Interviewer: The target is a chemotaxis protein from Novosphingobium colocasiae: MSDVQHALLEAITALNTAQMQANEVLRAHESSINNGVEVSKAILDITNTLSDQYMILASRVQAYSVLTATMLAHIAKHDPDPRGTLGNILAQAEGIQERAIKEADISGPTDERLRQEMNELVLAAEEVLGILE

The starting binder is: MSLEEKKQIVLQIMILFLEKIKELAKEYEKIVEENEGSLMDIFNKRFLKRMRRFLEDLEELIESVKKYSDEEFKEFKRKNLGI

Predicted structure:
Amino acid sequence: MSDVQHALLEAITALNTAQMQANEVLRAHESSINNGVEVSKAILDITNTLSDQYMILASRVQAYSVLTATMLAHIAKHDPDPRGTLGNILAQAEGIQERAIKEADISGPTDERLRQEMNELVLAAEEVLGILE
Amino acid sequence: MSLEEKKQIVLQIMILFLEKIKELAKEYEKIVEENEGSLMDIFNKRFLKRMRRFLEDLEELIESVKKYSDEEFKEFKRKNLGI
Repeated sequence: MSDVQHALLEAITALNTAQMQANEVLRAHESSINNGVEVSKAILDITNTLSDQYMILASRVQAYSVLTATMLAHIAKHDPDPRGTLGNILAQAEGIQERAIKEADISGPTDERLRQEMNELVLAAEEVLGILE
Repeated sequence: MSLEEKKQIVLQIMILFLEKIKELAKEYEKIVEENEGSLMDIFNKRFLKRMRRFLEDLEELIESVKKYSDEEFKEFKRKNLGI
């Protein structure tokens, strides 16, 4: 599951609320001319909320990535073959993911996103390792 | 309110959301370019890559929603909006 999907799910809940608000305003508009401003305000409020929630989640993912990649690099640098150690950790994590997916019977497109994120995290750890020497 | 009108409101919100994230990505691109080679460069480039991936996925979703039949949109609403 991509780190974006949780933000989108939260945003979709807010969208439902805005849709209910928009419907109410449109019904009132059939009897009043001032409702267009309320619908536009609701749409903007929802959009701003979605953007804020996206950045909060994206920032959390970034913080976890920095910490985890740095920890992986420190763990790996203590071994005679640090890149081999990082590769082994990735392979183990991929194996755990595969077992979890099978047990839950939830295979789907988010599987590829999770693999991509794990691989990117290990690549970042390799770059941090190069700085640490 | 008709189903088509509800669909257009959903699309308007998605498109505005896409545009706001595009603006943020452009601002972040400048930060990455101005700070290339710094210690955080490793992570800043990956943050930007995640933003770009999100924009691609959201754009694909918007195009799909535009093409939904009434039945497909009702299912999208049920699955994703809980209504």

Designer: The structures and outcomes here are all computed, not measured in an assay.

Interviewer: What is the expected effect of K6I with F47R on binding?

Designer: They are expected to enhance it, and this mutant becomes the template. Position 6 makes no steady contact either way. On the binder's second helix, R47 keeps the old phenylalanine's contacts with target A58 and Q62 but leaves M55, while binder N44 gains a hydrogen bond to Q62. A polar side chain may suit that glutamine's surroundings, though neither mutation is isolated.

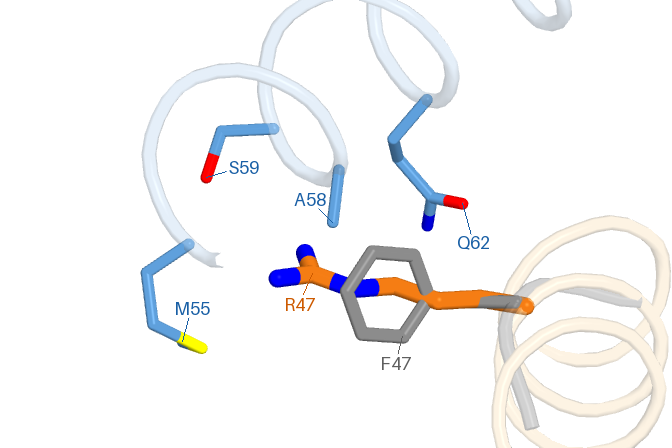
F47R beside target M55, A58, S59 and Q62, with the old side chain gray, the new orange and target residues blue. Throughout, dashed lines are the polar contacts of just the one model drawn; the discussion ignores those that don't recur across predictions.

Interviewer: Does F17S with M51V impair binding?

Designer: Yes, severely in the prediction, which cannot place the binder reliably. In the template, F17 on the first helix lies against target L50, S51 and Y54, and M51 on the second also meets Y54. Shrinking both probably strips away hydrophobic packing there.

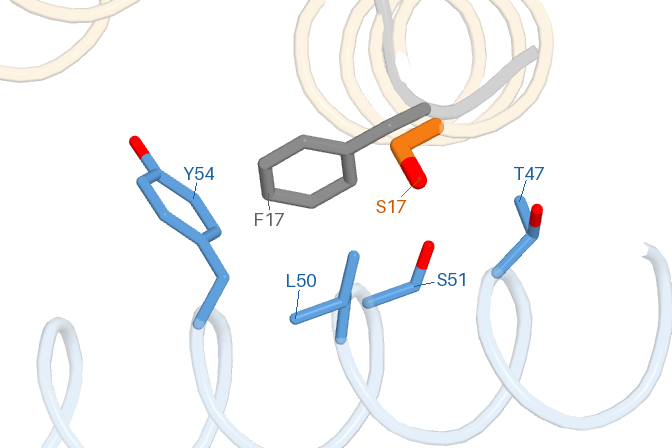
F17S, laid onto the template's pose, near target T47, L50, S51 and Y54.

Interviewer: What verdict would you give L16N with R50M?

Designer: Very unfavourable; predicted binding drops sharply. N16 still touches target T47, but brings a polar group to a hydrophobic contact. M50 keeps target V61 and loses E117, whose negative charge suits arginine. Either could be responsible.

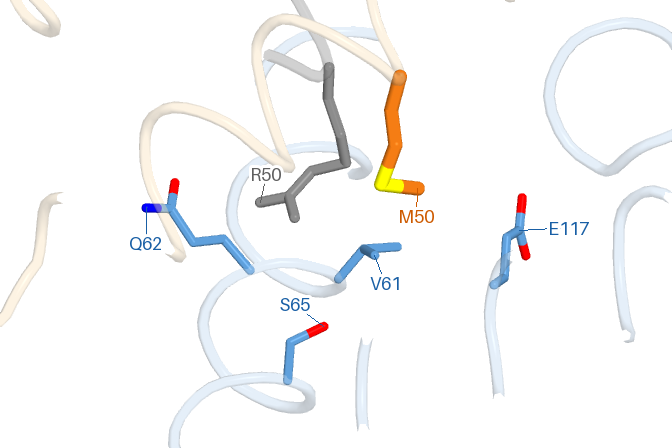
R50M beside target V61, Q62, S65 and E117.

Interviewer: Does binding get worse or better with R47F and I83K?

Designer: Worse, by the prediction. F47 regains target M55, but binder N44 loses its hydrogen bond to target Q62, and binder R50 leaves E117. Since position 83 makes no steady contact, I infer that arginine at 47 helped earlier.

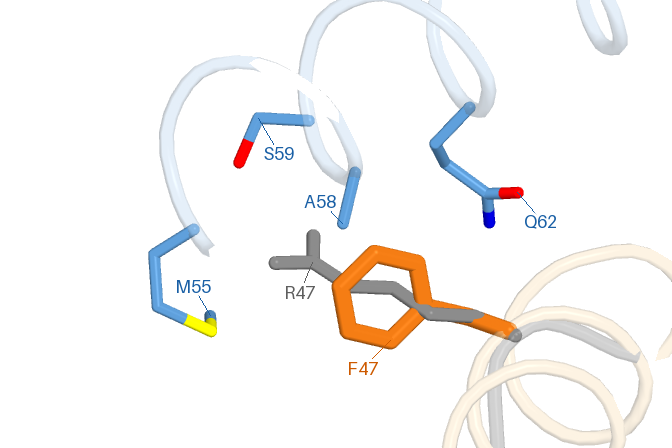
R47F beside target M55, A58, S59 and Q62.

Interviewer: Is F17V with M51F a downgrade from the template?

Designer: Yes, a large predicted downgrade, with no dependable binding position. Valine may be too short to span target L50 to Y54 as F17 does. A ring at binder position 51 does not compensate, and might crowd that tyrosine.

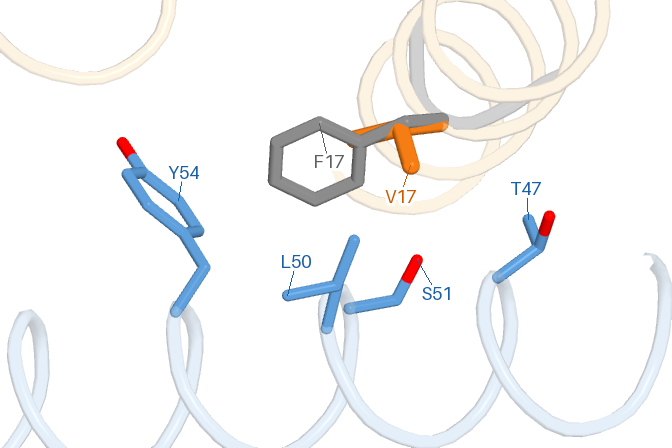
F17V near target T47, L50, S51 and Y54.

Interviewer: Is binding diminished with R46Y and I83H?

Designer: Yes, computed binding is diminished. Binder R46 forms salt bridges with target E120 and E127, hydrogen-bonds to the E120 backbone and rests on L123 and A124. Tyrosine merely touches E120. With position 83 still making no steady contact, the lost charge pairing is the likely cause.

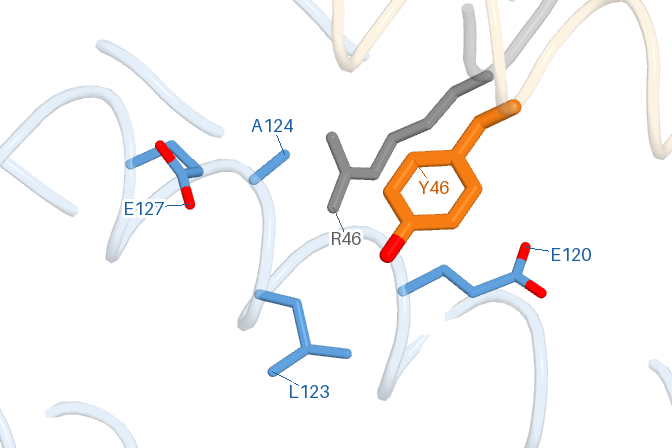
R46Y beside target E120, L123, A124 and E127.

Interviewer: What should we expect from L39M with F43T?

Designer: Much weaker predicted binding, and no trustworthy placement. Binder L39 touches only target I131, whereas F43 covers S65, V66, A69 and V128, across two target helices. A small, polar threonine probably cannot fill that space.

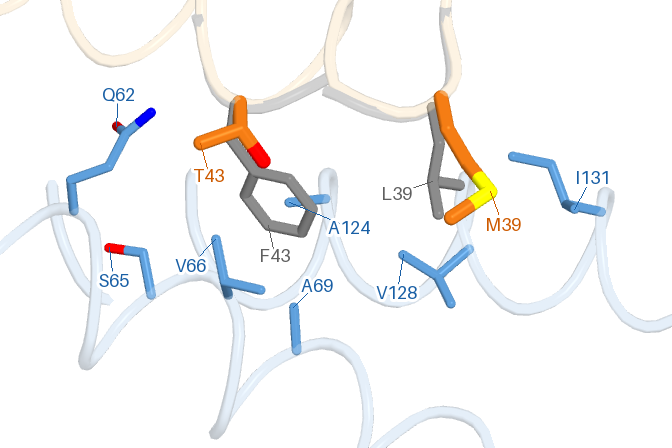
F43T and L39M, laid onto the template's pose, near target Q62, S65, V66, A69, V128 and I131.

Interviewer: Do I13L and K20N, both on the first helix, impair binding?

Designer: Yes, they are predicted to. L13 keeps the contacts with target I43 and I46. K20 lies along target T47 and hydrogen-bonds to N48, while the shorter asparagine trades both for a bond to S51. Lost reach may be the cost, though leucine's shape could also matter.

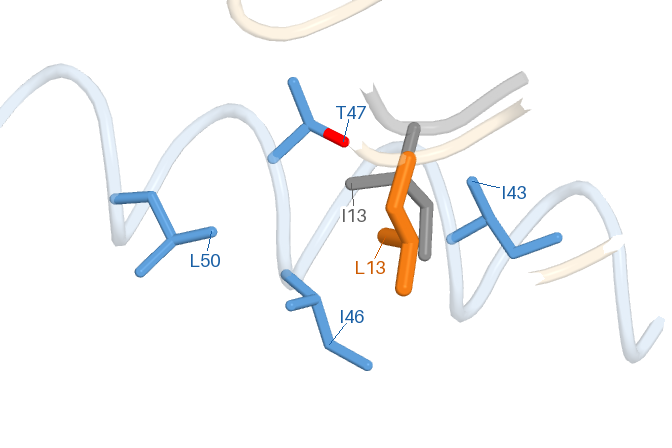
I13L beside target I43, I46, T47 and L50.

Interviewer: And your verdict on K20R with L39M?

Designer: Neutral; predicted binding is about flat, so the template stays. R20, also long and positive, keeps the hydrogen bond to target N48 despite leaving T47. M39 still meets target I131, and its tolerance here points to F43T as the earlier problem.

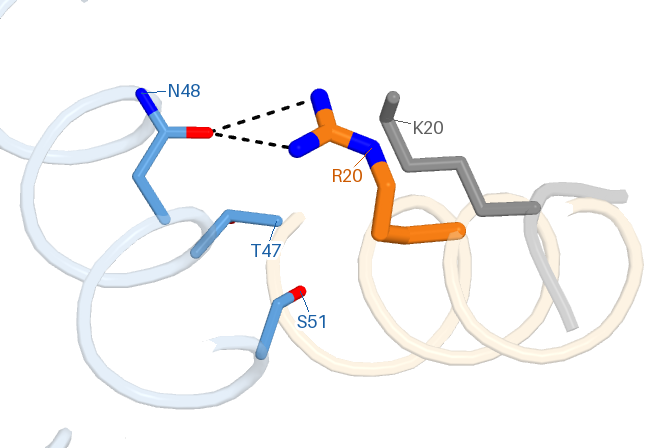
K20R beside target T47, N48 and S51.

Interviewer: Is binding worse or better with L24H and Y28F?

Designer: Better in the prediction, and this mutant is the new template. On the first helix, H24 keeps leucine's contact with target M55 and adds a hydrogen bond to S51, while binder K20 settles against N48 and S51. Y28 only grazes target Q62, and F28 has no steady contact. Histidine's ability both to pack and to bond plausibly helps, but the mutations come together.

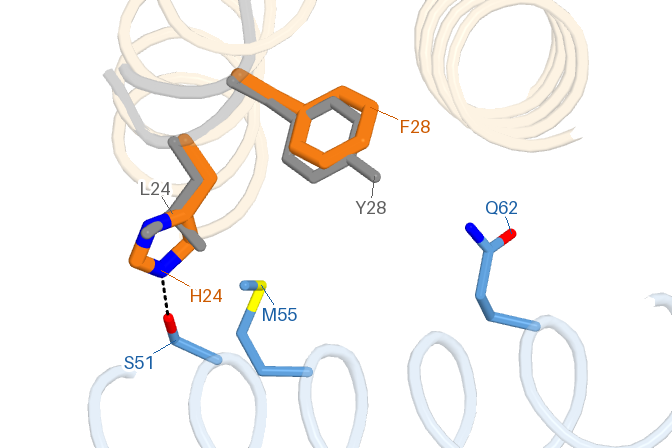
L24H and Y28F near target S51, M55 and Q62.

Interviewer: Should F17M with F54Y count as a downgrade?

Designer: Yes, a predicted downgrade. M17 keeps the same three target partners, and the binder's new tyrosine still meets target Y54 while adding D3 and V4. However, binder I13 loses target I46, and binder M51 loses target Y54. The central packing may loosen despite the added contacts.

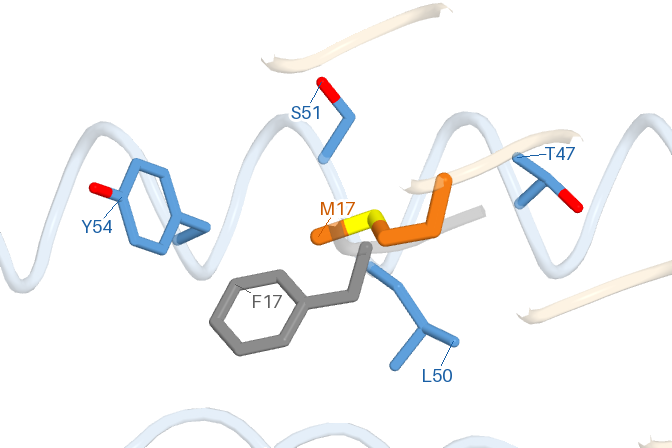
F17M beside target T47, L50, S51 and Y54.

Interviewer: Do K20Y and R53L diminish binding?

Designer: Yes, as modelled. Y20 keeps only target S51, losing T47 and the N48 hydrogen bond. On the second helix, R53 sits near the like-charged target R113 but forms a salt bridge with E117, whereas leucine just brushes R113 and Q116. Either lost polar link could matter.

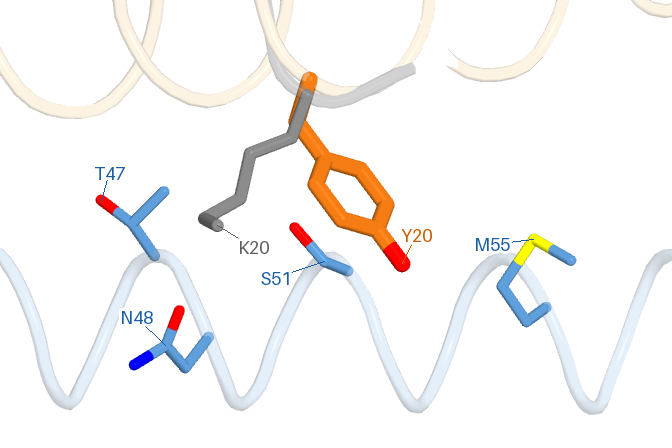
K20Y beside target T47, N48, S51 and M55.

Interviewer: What effect is expected from R50L with R53Y?

Designer: A large drop in predicted binding. L50 loses target V61 and the hydrogen bond to Q62. Y53 bonds to target Q116 but gives up the E117 salt bridge, and binder R46 also loses its links to E120. This acidic stretch seems to need positive partners.

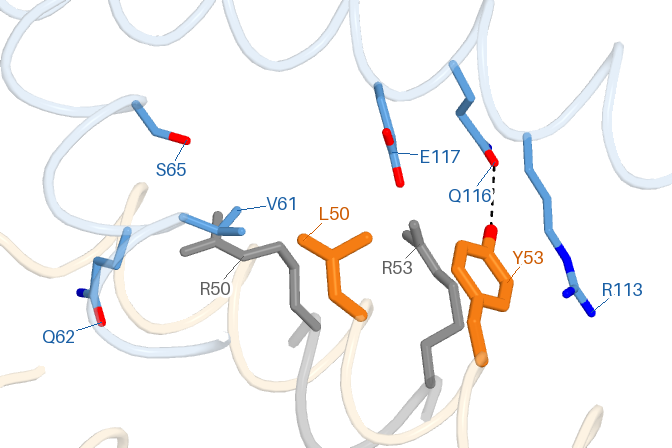
R50L and R53Y near target V61, Q62, S65, R113, Q116 and E117.

Interviewer: Does H24L with R47F impair binding?

Designer: Yes, predicted binding suffers badly. Both starting residues return and both touch target M55, but the hydrogen bond from position 24 to target S51 disappears, and binder K20 no longer rests on N48. That fits a preference for polar side chains here, without separating their contributions.

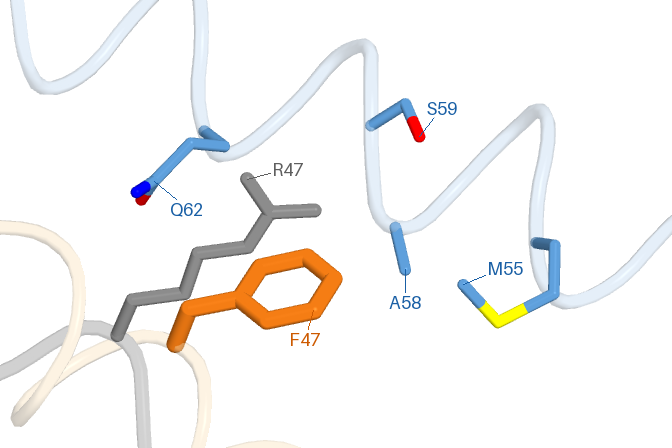
R47F near target M55, A58, S59 and Q62.

Interviewer: How do you judge I9E with R50V?

Designer: Very unfavourable for predicted binding; no reliable complex emerges. Glutamate puts a charge where I9, on the first helix, meets the hydrophobic target I43. Valine lacks R50's reach and hydrogen bonding toward target Q62 and E117. Both are plausible liabilities.

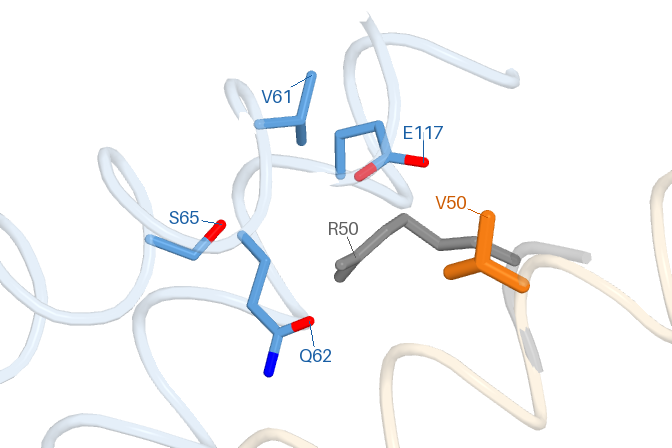
R50V near target V61, Q62, S65 and E117.

Interviewer: Worse or better with L16A and R47V?

Designer: Far worse in the prediction, with the binder's placement uncertain. Alanine would remove much of L16's packing against target T47, and valine is a short, nonpolar substitute beside target A58 and Q62. Both helices may lose support at once.

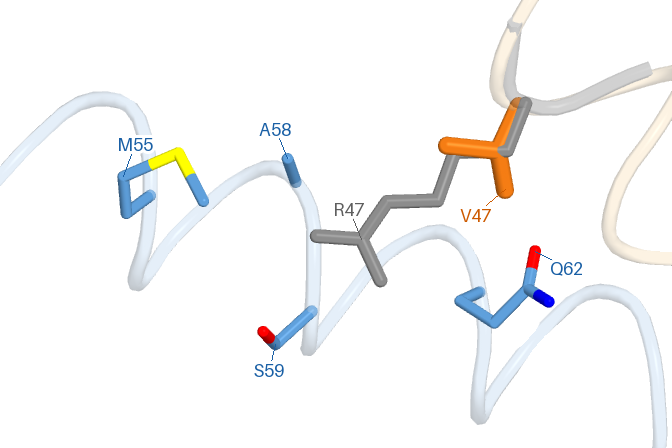
R47V, laid onto the template's pose, near target M55, A58, S59 and Q62.

Interviewer: Is F17I with I42T a downgrade?

Designer: Yes, a steep predicted one. I17 keeps target L50 but loses S51 and Y54. On the second helix, T42 gains a hydrogen bond to target E127 but loses isoleucine's contacts with A124 and V128. One bond apparently cannot repay that much packing.

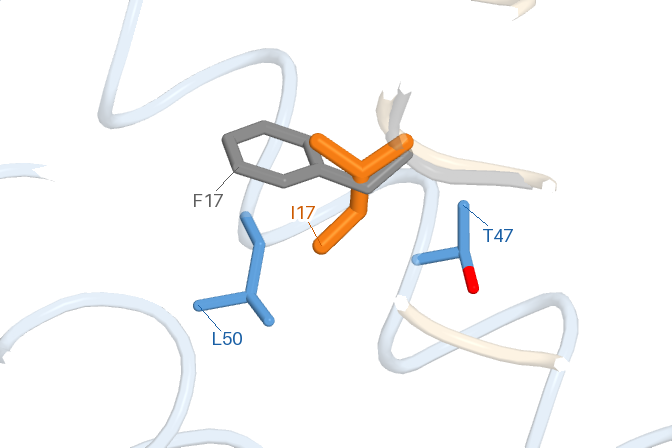
F17I near target T47 and L50, with the old binder laid onto the new pose.

Interviewer: Is binding diminished by I13V with R47Q?

Designer: No, predicted binding is about level, and the template stays. V13 keeps target I43 but loses I46. Q47 retains target A58 and Q62 and hydrogen-bonds to the A58 backbone, while binder R50 takes over the E117 salt bridge from R53. Position 47 may need polarity and length more than charge.

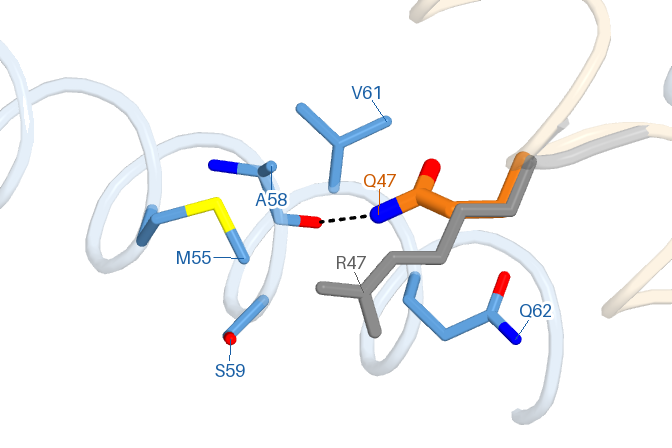
R47Q beside target M55, A58, S59, V61 and Q62.

Interviewer: What do you expect from I21M with D57E?

Designer: Weaker predicted binding. M21, on the first helix, keeps target Y54 and adds S51, and E57, on the second, keeps the salt bridge to target R113. Yet binder F17 loses target Y54, and R50 loses V61 and E117. The longer side chains may displace their neighbours, but the contacts do not settle the cause.

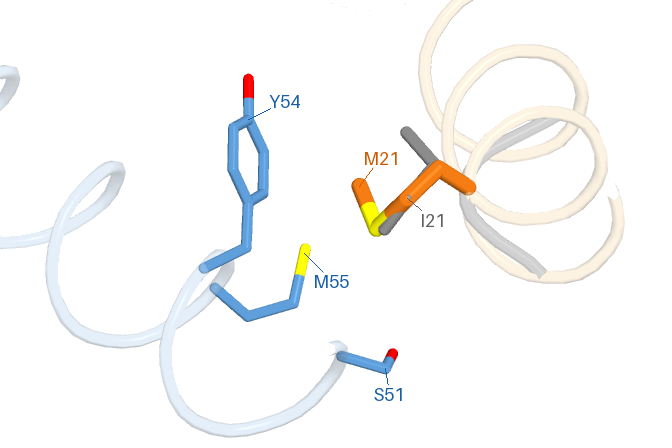
I21M near target S51, Y54 and M55, with the old binder laid onto the new pose.

Interviewer: Which design is best overall?

Designer: The template carrying K6I, L24H, Y28F and F47R, with a confidently modelled interface and far better predicted binding than the start: MSLEEIKQIVLQIMILFLEKIKEHAKEFEKIVEENEGSLMDIFNKRRLKRMRRFLEDLEELIESVKKYSDEEFKEFKRKNLGI

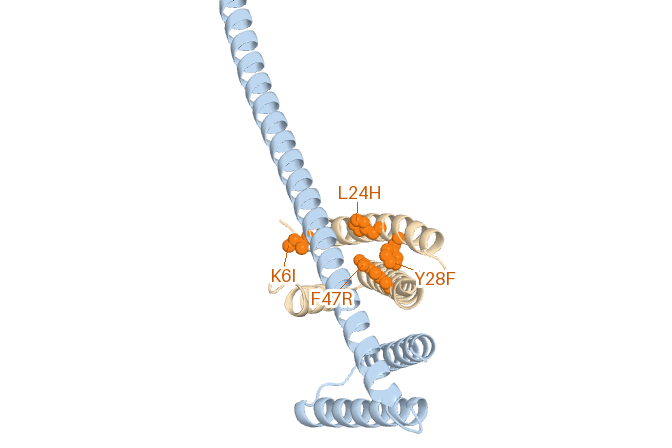
The final complex, with the target pale blue, the binder pale orange and side chains that differ from the start as orange spheres.

Interviewer: What does this target want from a binder?

Designer: The predictions favor hydrophobic packing from binder I9, I13 and L16 along target I43 to T47, and from F17, I21, M51 and F54 around target Y54. Binder I42 and F43 supply similar bulk around target V128.

They also favor polar side chains with reach: lysine or arginine at 20 for target N48, histidine at 24 for S51, and arginine or glutamine at 47 beside Q62. Binder R46, R50 and R53 suit the acidic target E117, E120 and E127, while D57 pairs with R113.

They disfavor shrinking the hydrophobic anchors, especially F17 and F43, making them polar, or replacing the arginines at 46, 50 and 53 with uncharged residues. Since the mutations come in pairs, each single-position preference remains an inference.